# Designing an antibody Fv against a putative serine/threonine phosphatase

The target is a putative serine/threonine phosphatase, or possibly one domain of it.

Target sequence: MSRVLFAADMHFGHDRLAINRRGMDPTYHNELIIDNWNKAVSKKDLVIMVGDLTFEAPELIPVYLSRLHGNKILVAGNHDNAECCDMARKLGIRVCGCMKYKGFFVTHIPIHPMEFSFSPKIRGNIHGHIHDRVIMDPRYFNVSMDRIDFTPILFDDIEQAIILAKSNLI

Starting Fv, numbered sequentially along each chain: VH: EVQLVQSGAEVKKPGESLKISCKGSGYIFRYSRIGWVRQMPGKGLEWMGFIYTLASETNYAPSFQGQVTISADKSISTAYLQWSSLKASDTAMYYCARGHGGKGGGNIESWGQGTLVTVSS VL: DIQMTQSPSSLSASVGDRVTITCRASQSISKALAWYQQKPGKAPKLLIYAASNLQSGVPSRFSGSGSGTDFTLTISSLQPEDFATYYCQQKYDSPTTFGQGTKVEIK

Predicted structure:
């Protein structure tokens, strides 16, 4: 019985982002995410990383991933360059550009709303990229660290949040 | 859509106990840090501490350590601030606050409406 | 603890004025600073995070600047609804601490 969790925009080792966007000392930033991650994620869990694991720093990927609990999938973000993706694959991590999970599109960048028209059975879009910003459409759920208290979030919690948000839109 | 709804105003006598509440909605409570802020009459904001609900970990500002208890009940998405024995100097407005992570409880994005506590003989 | 000192403690200004409030930290806090607005009888509201980032829904007349020890909140053209008390908060080290507040009164 394995759980599935989501997290995006860890930006491990991205000092400027830690300081300027998140208001944190860079060392504190990285250690907070690792501590929160390992409190939320068991070794048997799967974490779908929804992009921007580092800021184009393939050398940091083995360092940080070795400290993080759980099995991992990487949905590539705009700062997961070819060398980062290659490094993740060398560590046995499946890498994809986008995926579906239980009726949700999982993409680093939020999808255009027309995509729901093409696939009317799609329940929503789990995404990152926009950090602390929110798309005011209940079909979108932002899993950027900035929005999920720097802690990977259970799929079941995302699902319930979307269901509730849709029911309150009346 | 994030809401923090605090319990109503309290009038108490010195020595009495008190537990005030902060019920959250519109966000996922179990992942949040919920902090408490005191504002004495005519004074500024004072950070009291927070609880990280996922880990049931509390962090108190030094001047409040041992003076209050911060707790939470995840099943009803509610954080608490409590005193075992109130003093007149505890008279203040008390706010709960939800923040992103970070040292000291992070950015405070949402605040409760406040609970006025009056302690007088 | 990191002490945060705001100046001025209060000011009077007219609608349309440019208002500047400063906050000084007792040690470097990098950009780990937030600004809050509190109107009488109301809870505080986040305006600026990480020294210069405008919170969603906050009017563009508000801006923040600074790094290290010296920080500034600016209201480019004061409006009647900006009559409030403003607080800075450092989030660099535990415990987080607030400045003492700056009361902005409309003249």
């Amino acid at each position: 019985m394995s759980r599935v969790l989501f997290a995006a925009d860890m930006h491990f080792g991205h000092d400027r982002l830690a300081i300027n966007r998140r208001g944190m000392d860079p060392t504190y930033h990285n250690e907070l995410i690792i501590d929160n991650w390992n409190k939320a994620v068991s070794k048997k869990d799967l974490v779908i990383m929804v992009g921007d694991l580092t800021f184009e720093a393939p050398e940091l990927i083995p360092v940080y991933l070795s400290r993080l609990h759980g099995n991992k999938i990487l949905v590539a973000g705009n700062h997961d360059n070819a060398e980062c993706c290659d490094m993740a694959r060398k560590l046995g991590i499946r890498v994809c550009g986008c995926m579906k999970y239980k009726g949700f599109f999982v993409t680093h960048i939020p999808i255009h709303p027309m995509e729901f028209s093409f696939s009317p059975k799609i329940r929503g879009n789990i995404h990152g990229h926009i950090h602390d910003r929110v798309i005011m459409d209940p079909r979108y759920f932002n899993v950027s660290m900035d929005r999920i208290d720097f802690t990977p979030i259970l799929f079941d919690d995302i699902e319930q949040a979307i269901i509730l948000a849709k029911s309150n839109l009346i | 859509e994030v809401q923090l709804v605090q319990s109503g105003a309290e009038v108490k006598k010195p020595g009495e106990s008190l537990k005030i509440s902060c019920k959250g909605s519109g966000y996922i409570f179990r992942y949040s840090r919920i902090g408490w802020v005191r504002q004495m009459p005519g004074k500024g904001l004072e950070w009291m501490g927070f609880i990280y609900t996922l880990a049931s970990e509390t962090n108190y500002a030094p001047s409040f350590q041992g003076q209050v208890t911060i707790s939470a009940d995840k099943s009803i998405s509610t954080a608490y601030l409590q005193w075992s024995s109130l003093k007149a100097s505890d008279t203040a407005m008390y706010y709960c606050a939800r923040g992103h992570g970070g040292k000291g409880g992070g950015n405070i994005e949402s605040w409760g409406q406040g609970t006025l506590v009056t302690v007088s003989s | 603890d990191i002490q945060m000192t705001q100046s001025p403690s209060s000011l009077s200004a007219s609608v349309g004025d440019r208002v500047t409030i400063t906050c000084r930290a007792s040690q470097s806090i990098s950009k780990a600073l937030a600004w809050y607005q509190q109107k009488p009888g109301k809870a505080p509201k986040l305006l600026i995070y990480a020294a210069s980032n405008l919170q969603s829904g906050v009017p563009s007349r508000f801006s923040g600047s600074g790094s290290g020890t010296d920080f500034t909140l600016t209201i480019s053209s004061l409006q009647p609804e900006d009559f409030a008390t403003y607080y800075c908060q450092q989030k660099y080290d535990s415990p987080t601490t607030f400045g003492q507040g700056t009361k902005v009164e409309i003249k």

Every structure and binding outcome here is a computed prediction, with no affinity measurement behind it.

## The VH loops

The first variant is VH A55G+G102I. VH A55 grazes target K39, and the backbone of VH G102 hydrogen-bonds to target Y28. The pair is predicted to weaken binding, so the starting Fv remains the working design. No reliable pose emerges. A branched side chain might crowd the glycine site, but either mutation could be responsible.

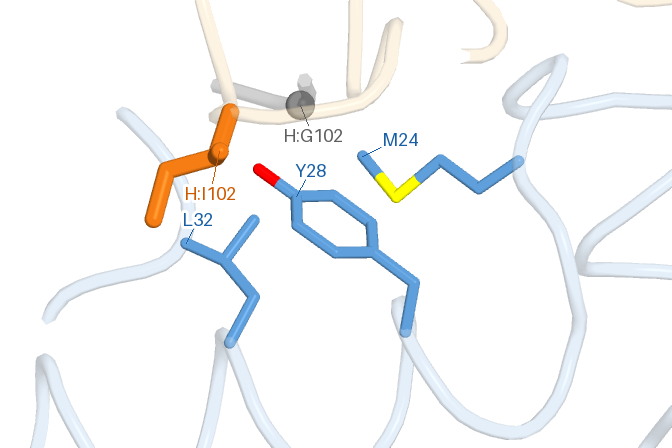
VH G102I, laid onto the earlier pose near target M24, Y28 and L32, with the old side chain gray, the new one orange and target residues blue. Only one of the repeated predictions is pictured each time, with dashes for its possible hydrogen bonds; the text goes by what most predictions agree on, which may be fewer bonds.

VH K103L replaces a CDR-H3 lysine that lies against target Y28 and hydrogen-bonds to it through the backbone. The mutation is predicted to be harmless, but offers no gain and is not kept. Leucine retains the packing without the hydrogen bond, while VH A55 settles against target K39, VH H100 meets target D149, and VH E57 nears the like-charged target D35. The lysine's charge seems dispensable.

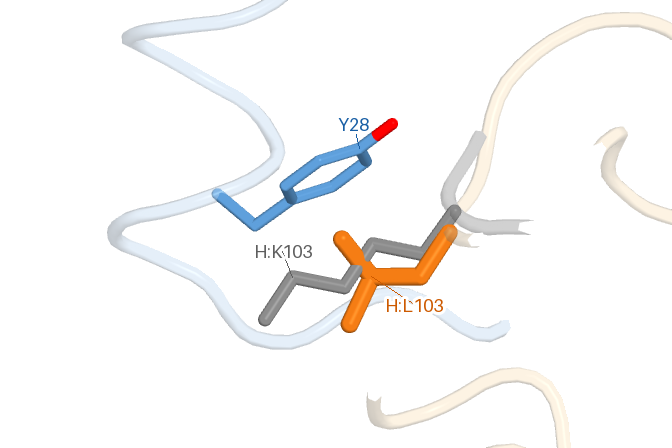
VH K103L beside target Y28.

VH S32R+L54T+E57D alters a serine hydrogen-bonded to target D149, a leucine resting on target A40 and a glutamate salt-bridged to target K39. The modelled interface deteriorates, and the Fv cannot be placed with confidence. Arginine may be too large and aspartate too short, but their effects are not separated from the threonine's.

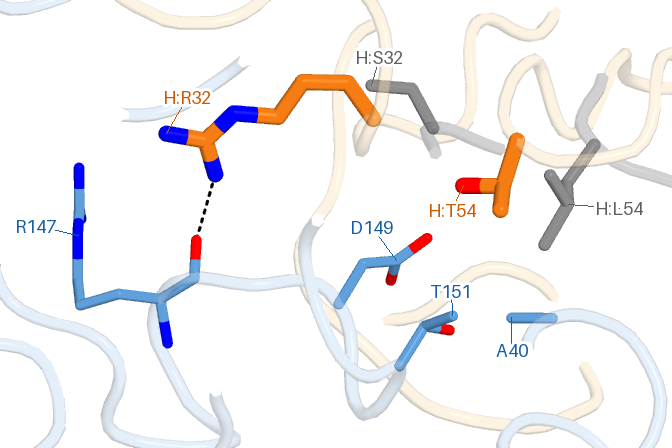
VH S32R and L54T with target A40, R147, D149 and T151.

In VH I28N+G99R, the original isoleucine leans on target I153 and the glycine just reaches target D149. This variant is predicted to bind worse. With no dependable pose, I can only suggest that lost hydrophobic contact or added bulk in CDR-H3 is the cost.

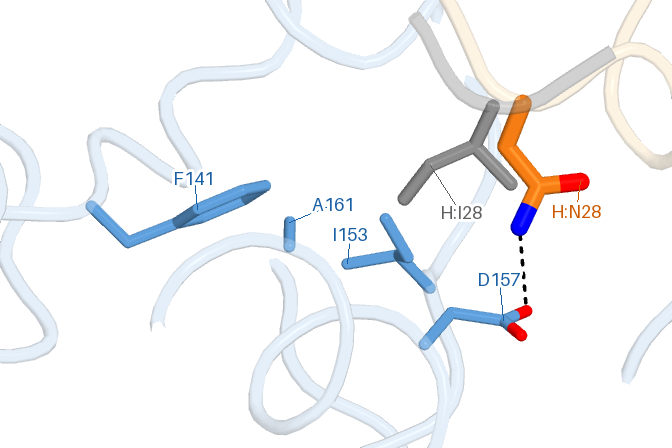
VH I28N near target F141, I153, D157 and A161.

VH R30V+L54I changes the arginine that pairs with target D157 and the leucine on target A40. The combination is predicted to be damaging, and its binding mode is uncertain. Valine cannot form the salt bridge, and isoleucine branches closer to the backbone than leucine; either might matter.

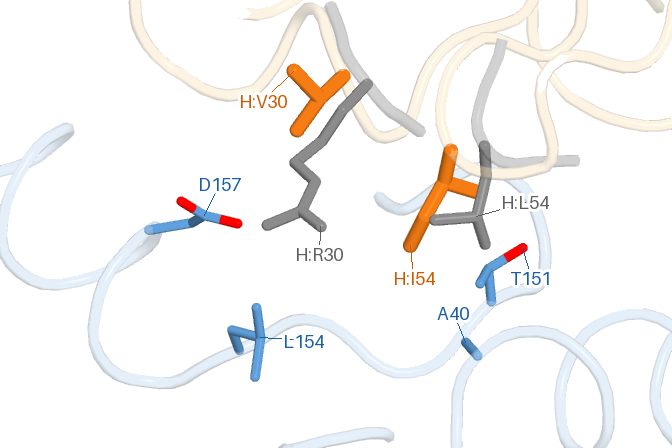
VH R30V and L54I with target A40, T151, L154 and D157.

## The VL edge and neighbouring VH loops

VH R33G + VL S30R+Y49H spans both chains. VH R33 hydrogen-bonds to target N36, VL S30 brushes target I19, and the framework residue VL Y49 lightly contacts target R21 and D132. The prediction is weaker binding, without a trustworthy pose. Losing the arginine's hydrogen bond is one plausible cause among several.

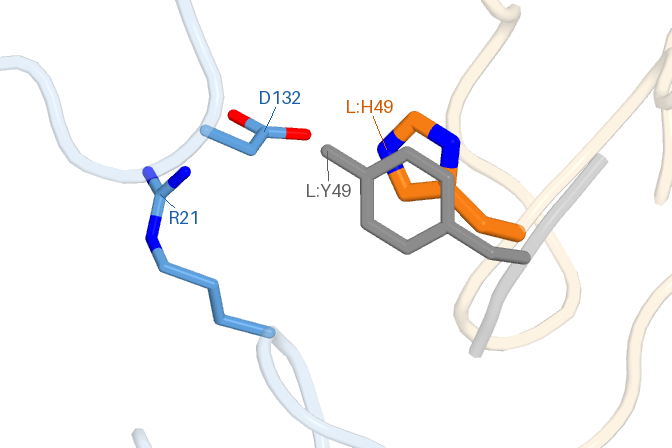
VL Y49H, laid onto the earlier pose beside target R21 and D132.

Next comes VH A55R+K103I + VL N53R. VH A55 sits at the edge of target K39, VH K103 lies on target Y28, and VL N53 hydrogen-bonds to the backbone of target N20. Together the mutations are predicted to be harmful, and no clear pose is found. The new arginines could be repelled by target K39 and R21, though that is conjecture.

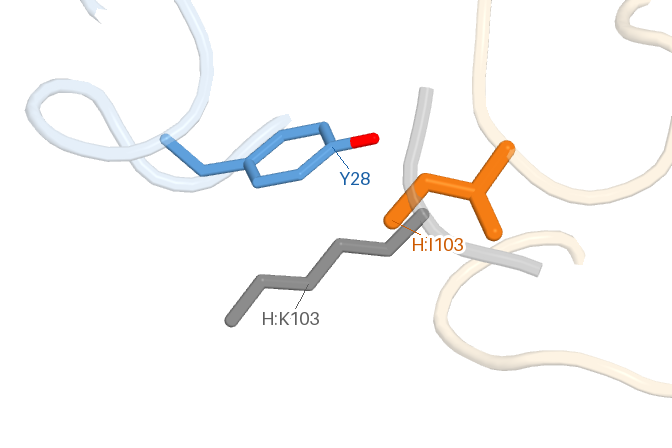
VH K103I beside target Y28.

## CDR-H2 and the contacts around it

VH Y52P removes a tyrosine that hydrogen-bonds to target T151. On its own, it is predicted to weaken binding. The complex is left poorly defined, probably because proline takes away the aromatic side chain and constrains the backbone at the start of the loop.

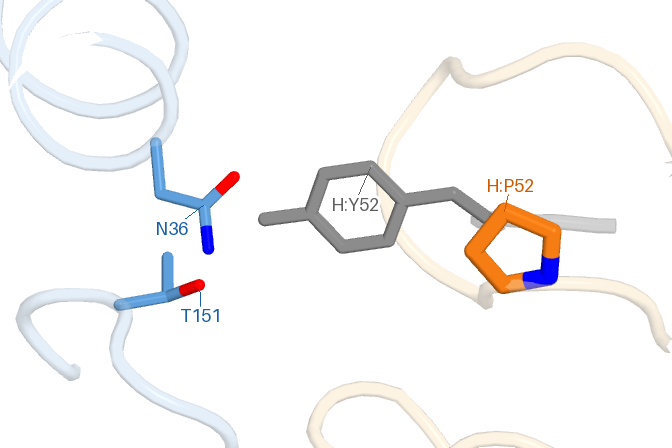
VH Y52P with target N36 and T151.

VH L54T now appears alone, replacing the leucine on target A40. The modelled interface deteriorates and no convincing pose remains. A small polar residue presumably covers the alanine poorly. This mutation could by itself account for the earlier result with VH S32R+L54T+E57D.

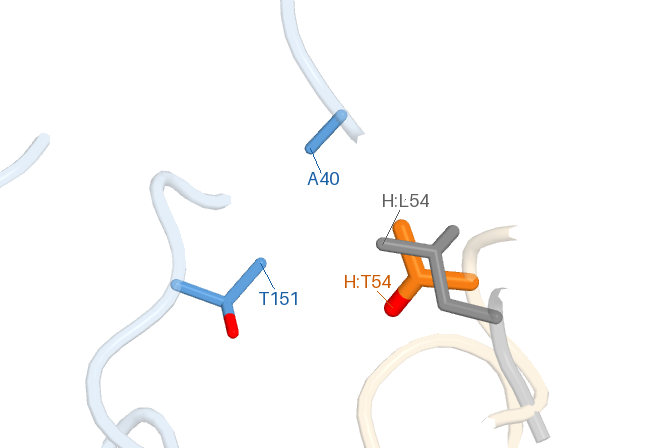
VH L54T with target A40 and T151.

VH I28M+K103I changes the residues resting on target I153 and Y28, respectively. The pair is predicted to be tolerated, with no advantage, and the working design stands. Methionine spreads across target F141, I148 and I153, while isoleucine keeps both the packing and the backbone hydrogen bond to target Y28. This shifts suspicion toward the arginines in the earlier variant containing VH K103I.

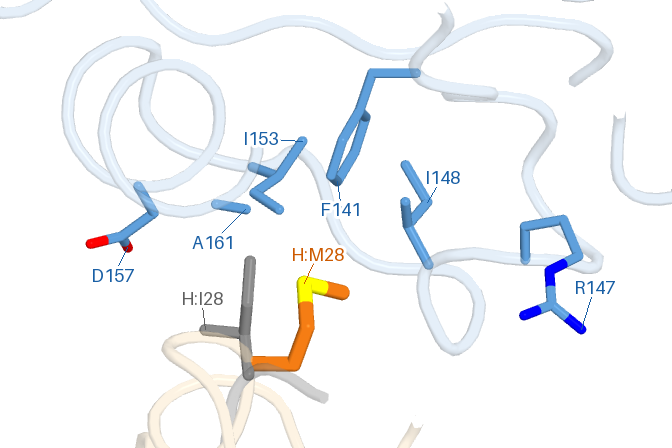
VH I28M among target F141, R147, I148, I153, D157 and A161.

## CDR-H3 and the surrounding loops

In VH H100R + VL S30I, the original histidine only skims target D146, D149 and F150, and the serine skims target I19. The modelled interface improves greatly, and this becomes the working design.

VH R100 hydrogen-bonds to the backbone of target D146, despite the like charge of target R147 nearby. VL I30 packs against target M24 and D25. Elsewhere, VL K31 packs on target N20 and VL K91 bonds to the backbone of target R22. Both new side chains seem to turn glancing contacts into firm ones, but neither can be credited alone.

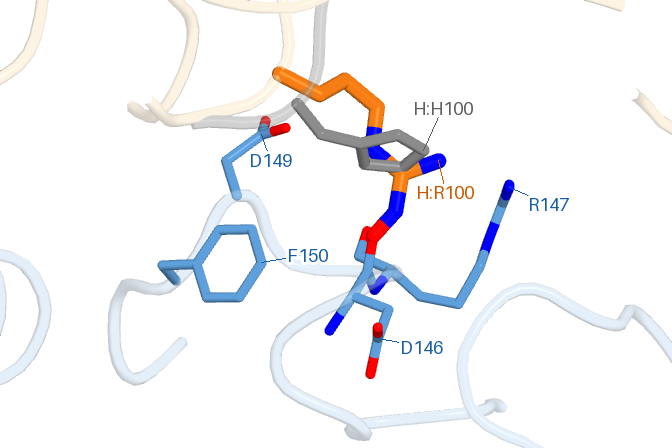
VH H100R with target D146, R147, D149 and F150.

VH Y52W enlarges a ring that, in the working design, lies on target N36 and hydrogen-bonds to target T151. It is predicted to be advantageous and is carried forward. Tryptophan stays on target N36 but gives up the hydrogen bond. VH S32 regains its bond to target D149, while VH G102 loses its bond to target Y28 and VL K31 its packing on target N20. These contacts do not clearly explain the gain; with the proline result, they suggest that aromatic surface matters more here than the hydroxyl.

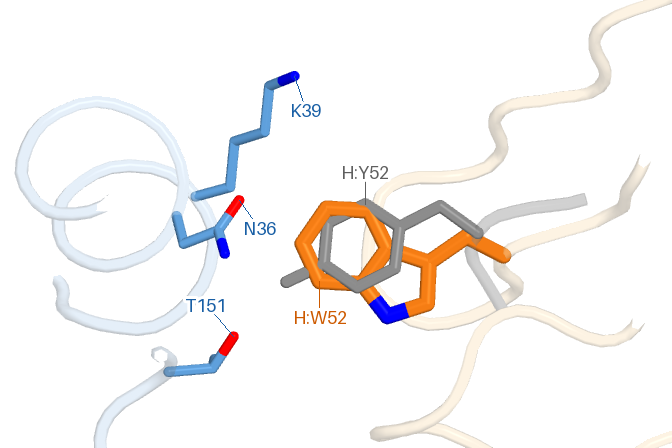
VH Y52W with target N36, K39 and T151.

VH G102W + VL A50Y puts rings at two small positions. The glycine lightly touches target Y28 and L32, and the alanine borders the target stretch from I19 to G23. This variant is predicted to bind far worse.

Both rings find partners: the tryptophan meets target M24, Y28 and L32, and the tyrosine target R21, R22 and G23. However, the salt bridge from VH E109 to target R147 disappears, as do VL K31's packing on target I19 and VL N53's bond to target N20. The added bulk probably displaces neighbouring contacts.

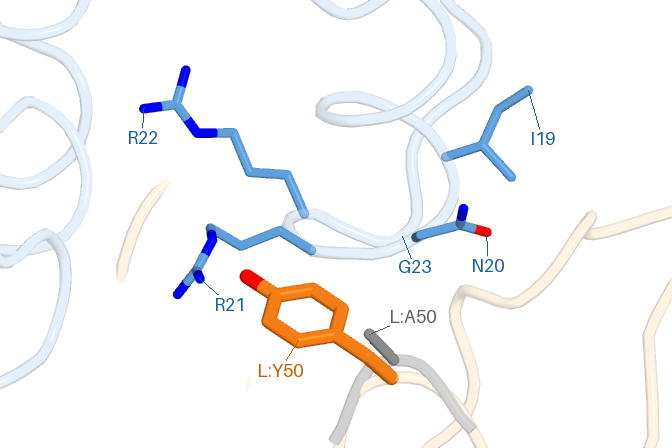
VL A50Y beside target I19, N20, R21, R22 and G23.

In VH S56D+G101H+K103L, the serine has no steady target contact, the glycine grazes target L32, D149 and F150, and the lysine now only brushes target Y28. Predicted binding is essentially unchanged, so the variant is set aside. Histidine packs on target F150, aspartate finds no partner, and leucine remains marginal. Packing on target T151 passes from VH Y31 to VH W52, so gains and losses may cancel.

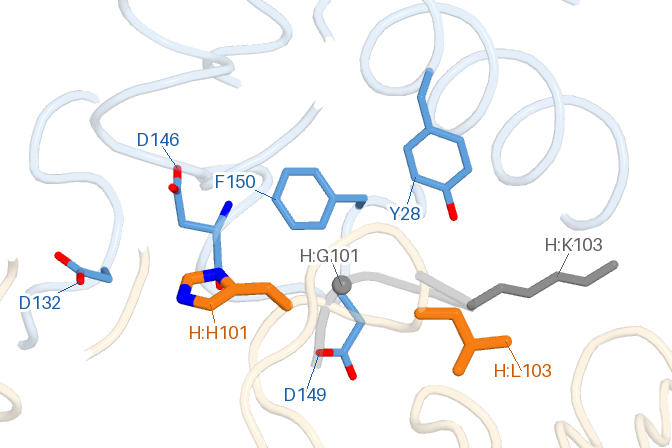
VH G101H and K103L with target Y28, D132, D146, D149 and F150.

VH I28T+S56D+G101H repeats two of those mutations, leaves VH K103 in place, and replaces an isoleucine now resting on target D157. The set is predicted to strengthen binding and becomes the working design.

VH H101 contacts target M24 as well as F150, and VH D56 still has no steady partner. VH T28 barely reaches target D149, but its neighbour VH Y27 now packs on target F141 and I153. The smaller threonine may make room for that ring, although no variant isolates its effect.

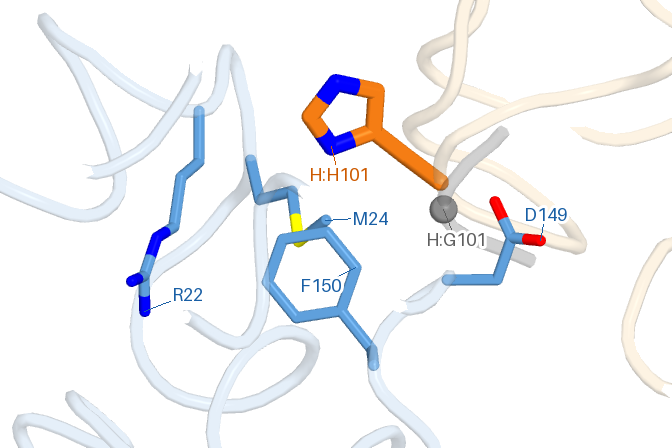
VH G101H with target R22, M24, D149 and F150.

## The surface around target T151

VH Y31D replaces a tyrosine that packs on target T151, I153 and D157 and hydrogen-bonds to both D157 and the backbone of target L154. It is predicted to be severely damaging, leaving no credible pose. Aspartate likely forfeits this network while bringing negative charge close to target D157.

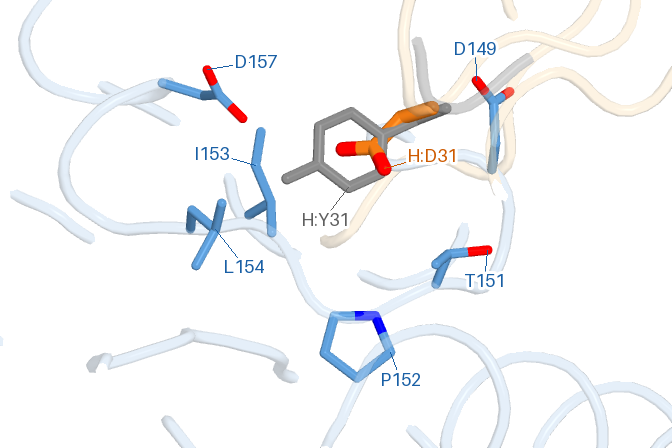
VH Y31D, laid onto the earlier pose near target D149, T151, P152, I153, L154 and D157.

VH L54F + VL A32L enlarges the leucine on target A40 and an alanine that grazes target G23. The modelled interface deteriorates sharply, and the working design is retained. The Fv's placement becomes unreliable; crowding at either site is plausible.

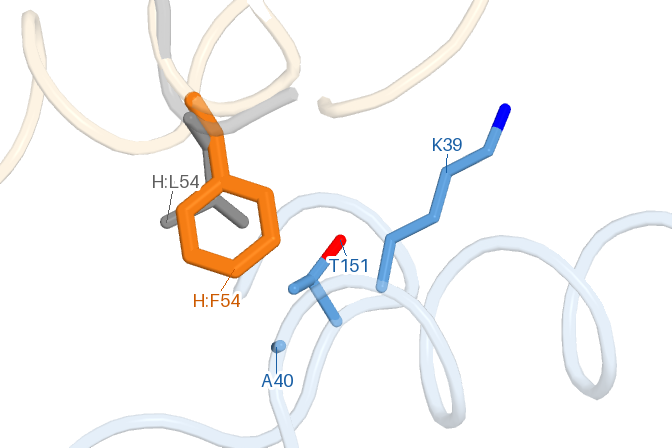
VH L54F, laid onto the earlier pose near target K39, A40 and T151.

## What this target wants

The best design carries VH I28T+Y52W+S56D+H100R+G101H + VL S30I. It has a confidently modelled interface and is predicted to bind far better than the starting Fv.

Final sequence: VH: EVQLVQSGAEVKKPGESLKISCKGSGYTFRYSRIGWVRQMPGKGLEWMGFIWTLADETNYAPSFQGQVTISADKSISTAYLQWSSLKASDTAMYYCARGRHGKGGGNIESWGQGTLVTVSS VL: DIQMTQSPSSLSASVGDRVTITCRASQSIIKALAWYQQKPGKAPKLLIYAASNLQSGVPSRFSGSGSGTDFTLTISSLQPEDFATYYCQQKYDSPTTFGQGTKVEIK

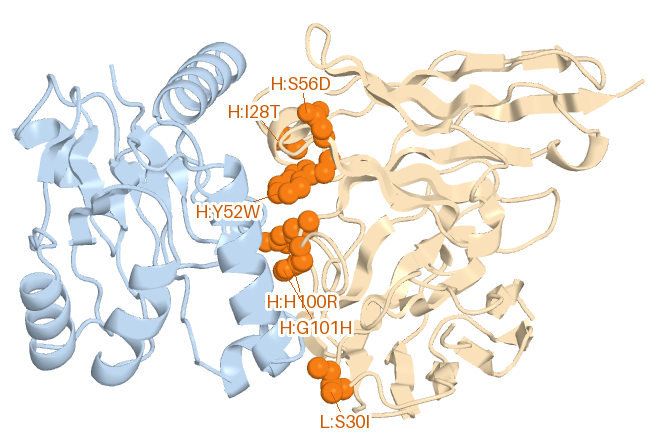
The final complex, with the target pale blue, the binder pale orange and side chains that differ from the start as orange spheres.

The predictions favor aromatic and hydrophobic coverage. Single mutations give the clearest evidence: tyrosine at VH 31 against target T151, I153 and D157, tryptophan at VH 52 against target N36 and K39, and leucine at VH 54 on target A40. VH Y27 on target F141 and I153, VH H101 on target M24 and F150, and VL I30 on target M24 and D25 extend that coverage, though these contacts arise from combined mutations.

The favored model also pairs complementary charges: VH R30 with target D157, VH R98 with target D149, VH E57 with target K39, and VH E109 with target R147. Hydrogen bonds run from VH S32, R33 and R100 to target D149, N36 and the D146 backbone, respectively. VL K31 and N53 bond to target N20, and VL Y49 to target D132. VH 103 is more permissive, accepting lysine, leucine or isoleucine.

The predictions argue against aspartate at VH 31, proline at VH 52 and threonine at VH 54. More tentatively, they favor keeping VH 102, VL 32 and VL 50 small, since every variant that enlarges them is predicted to bind worse, even when the new side chains make contacts of their own.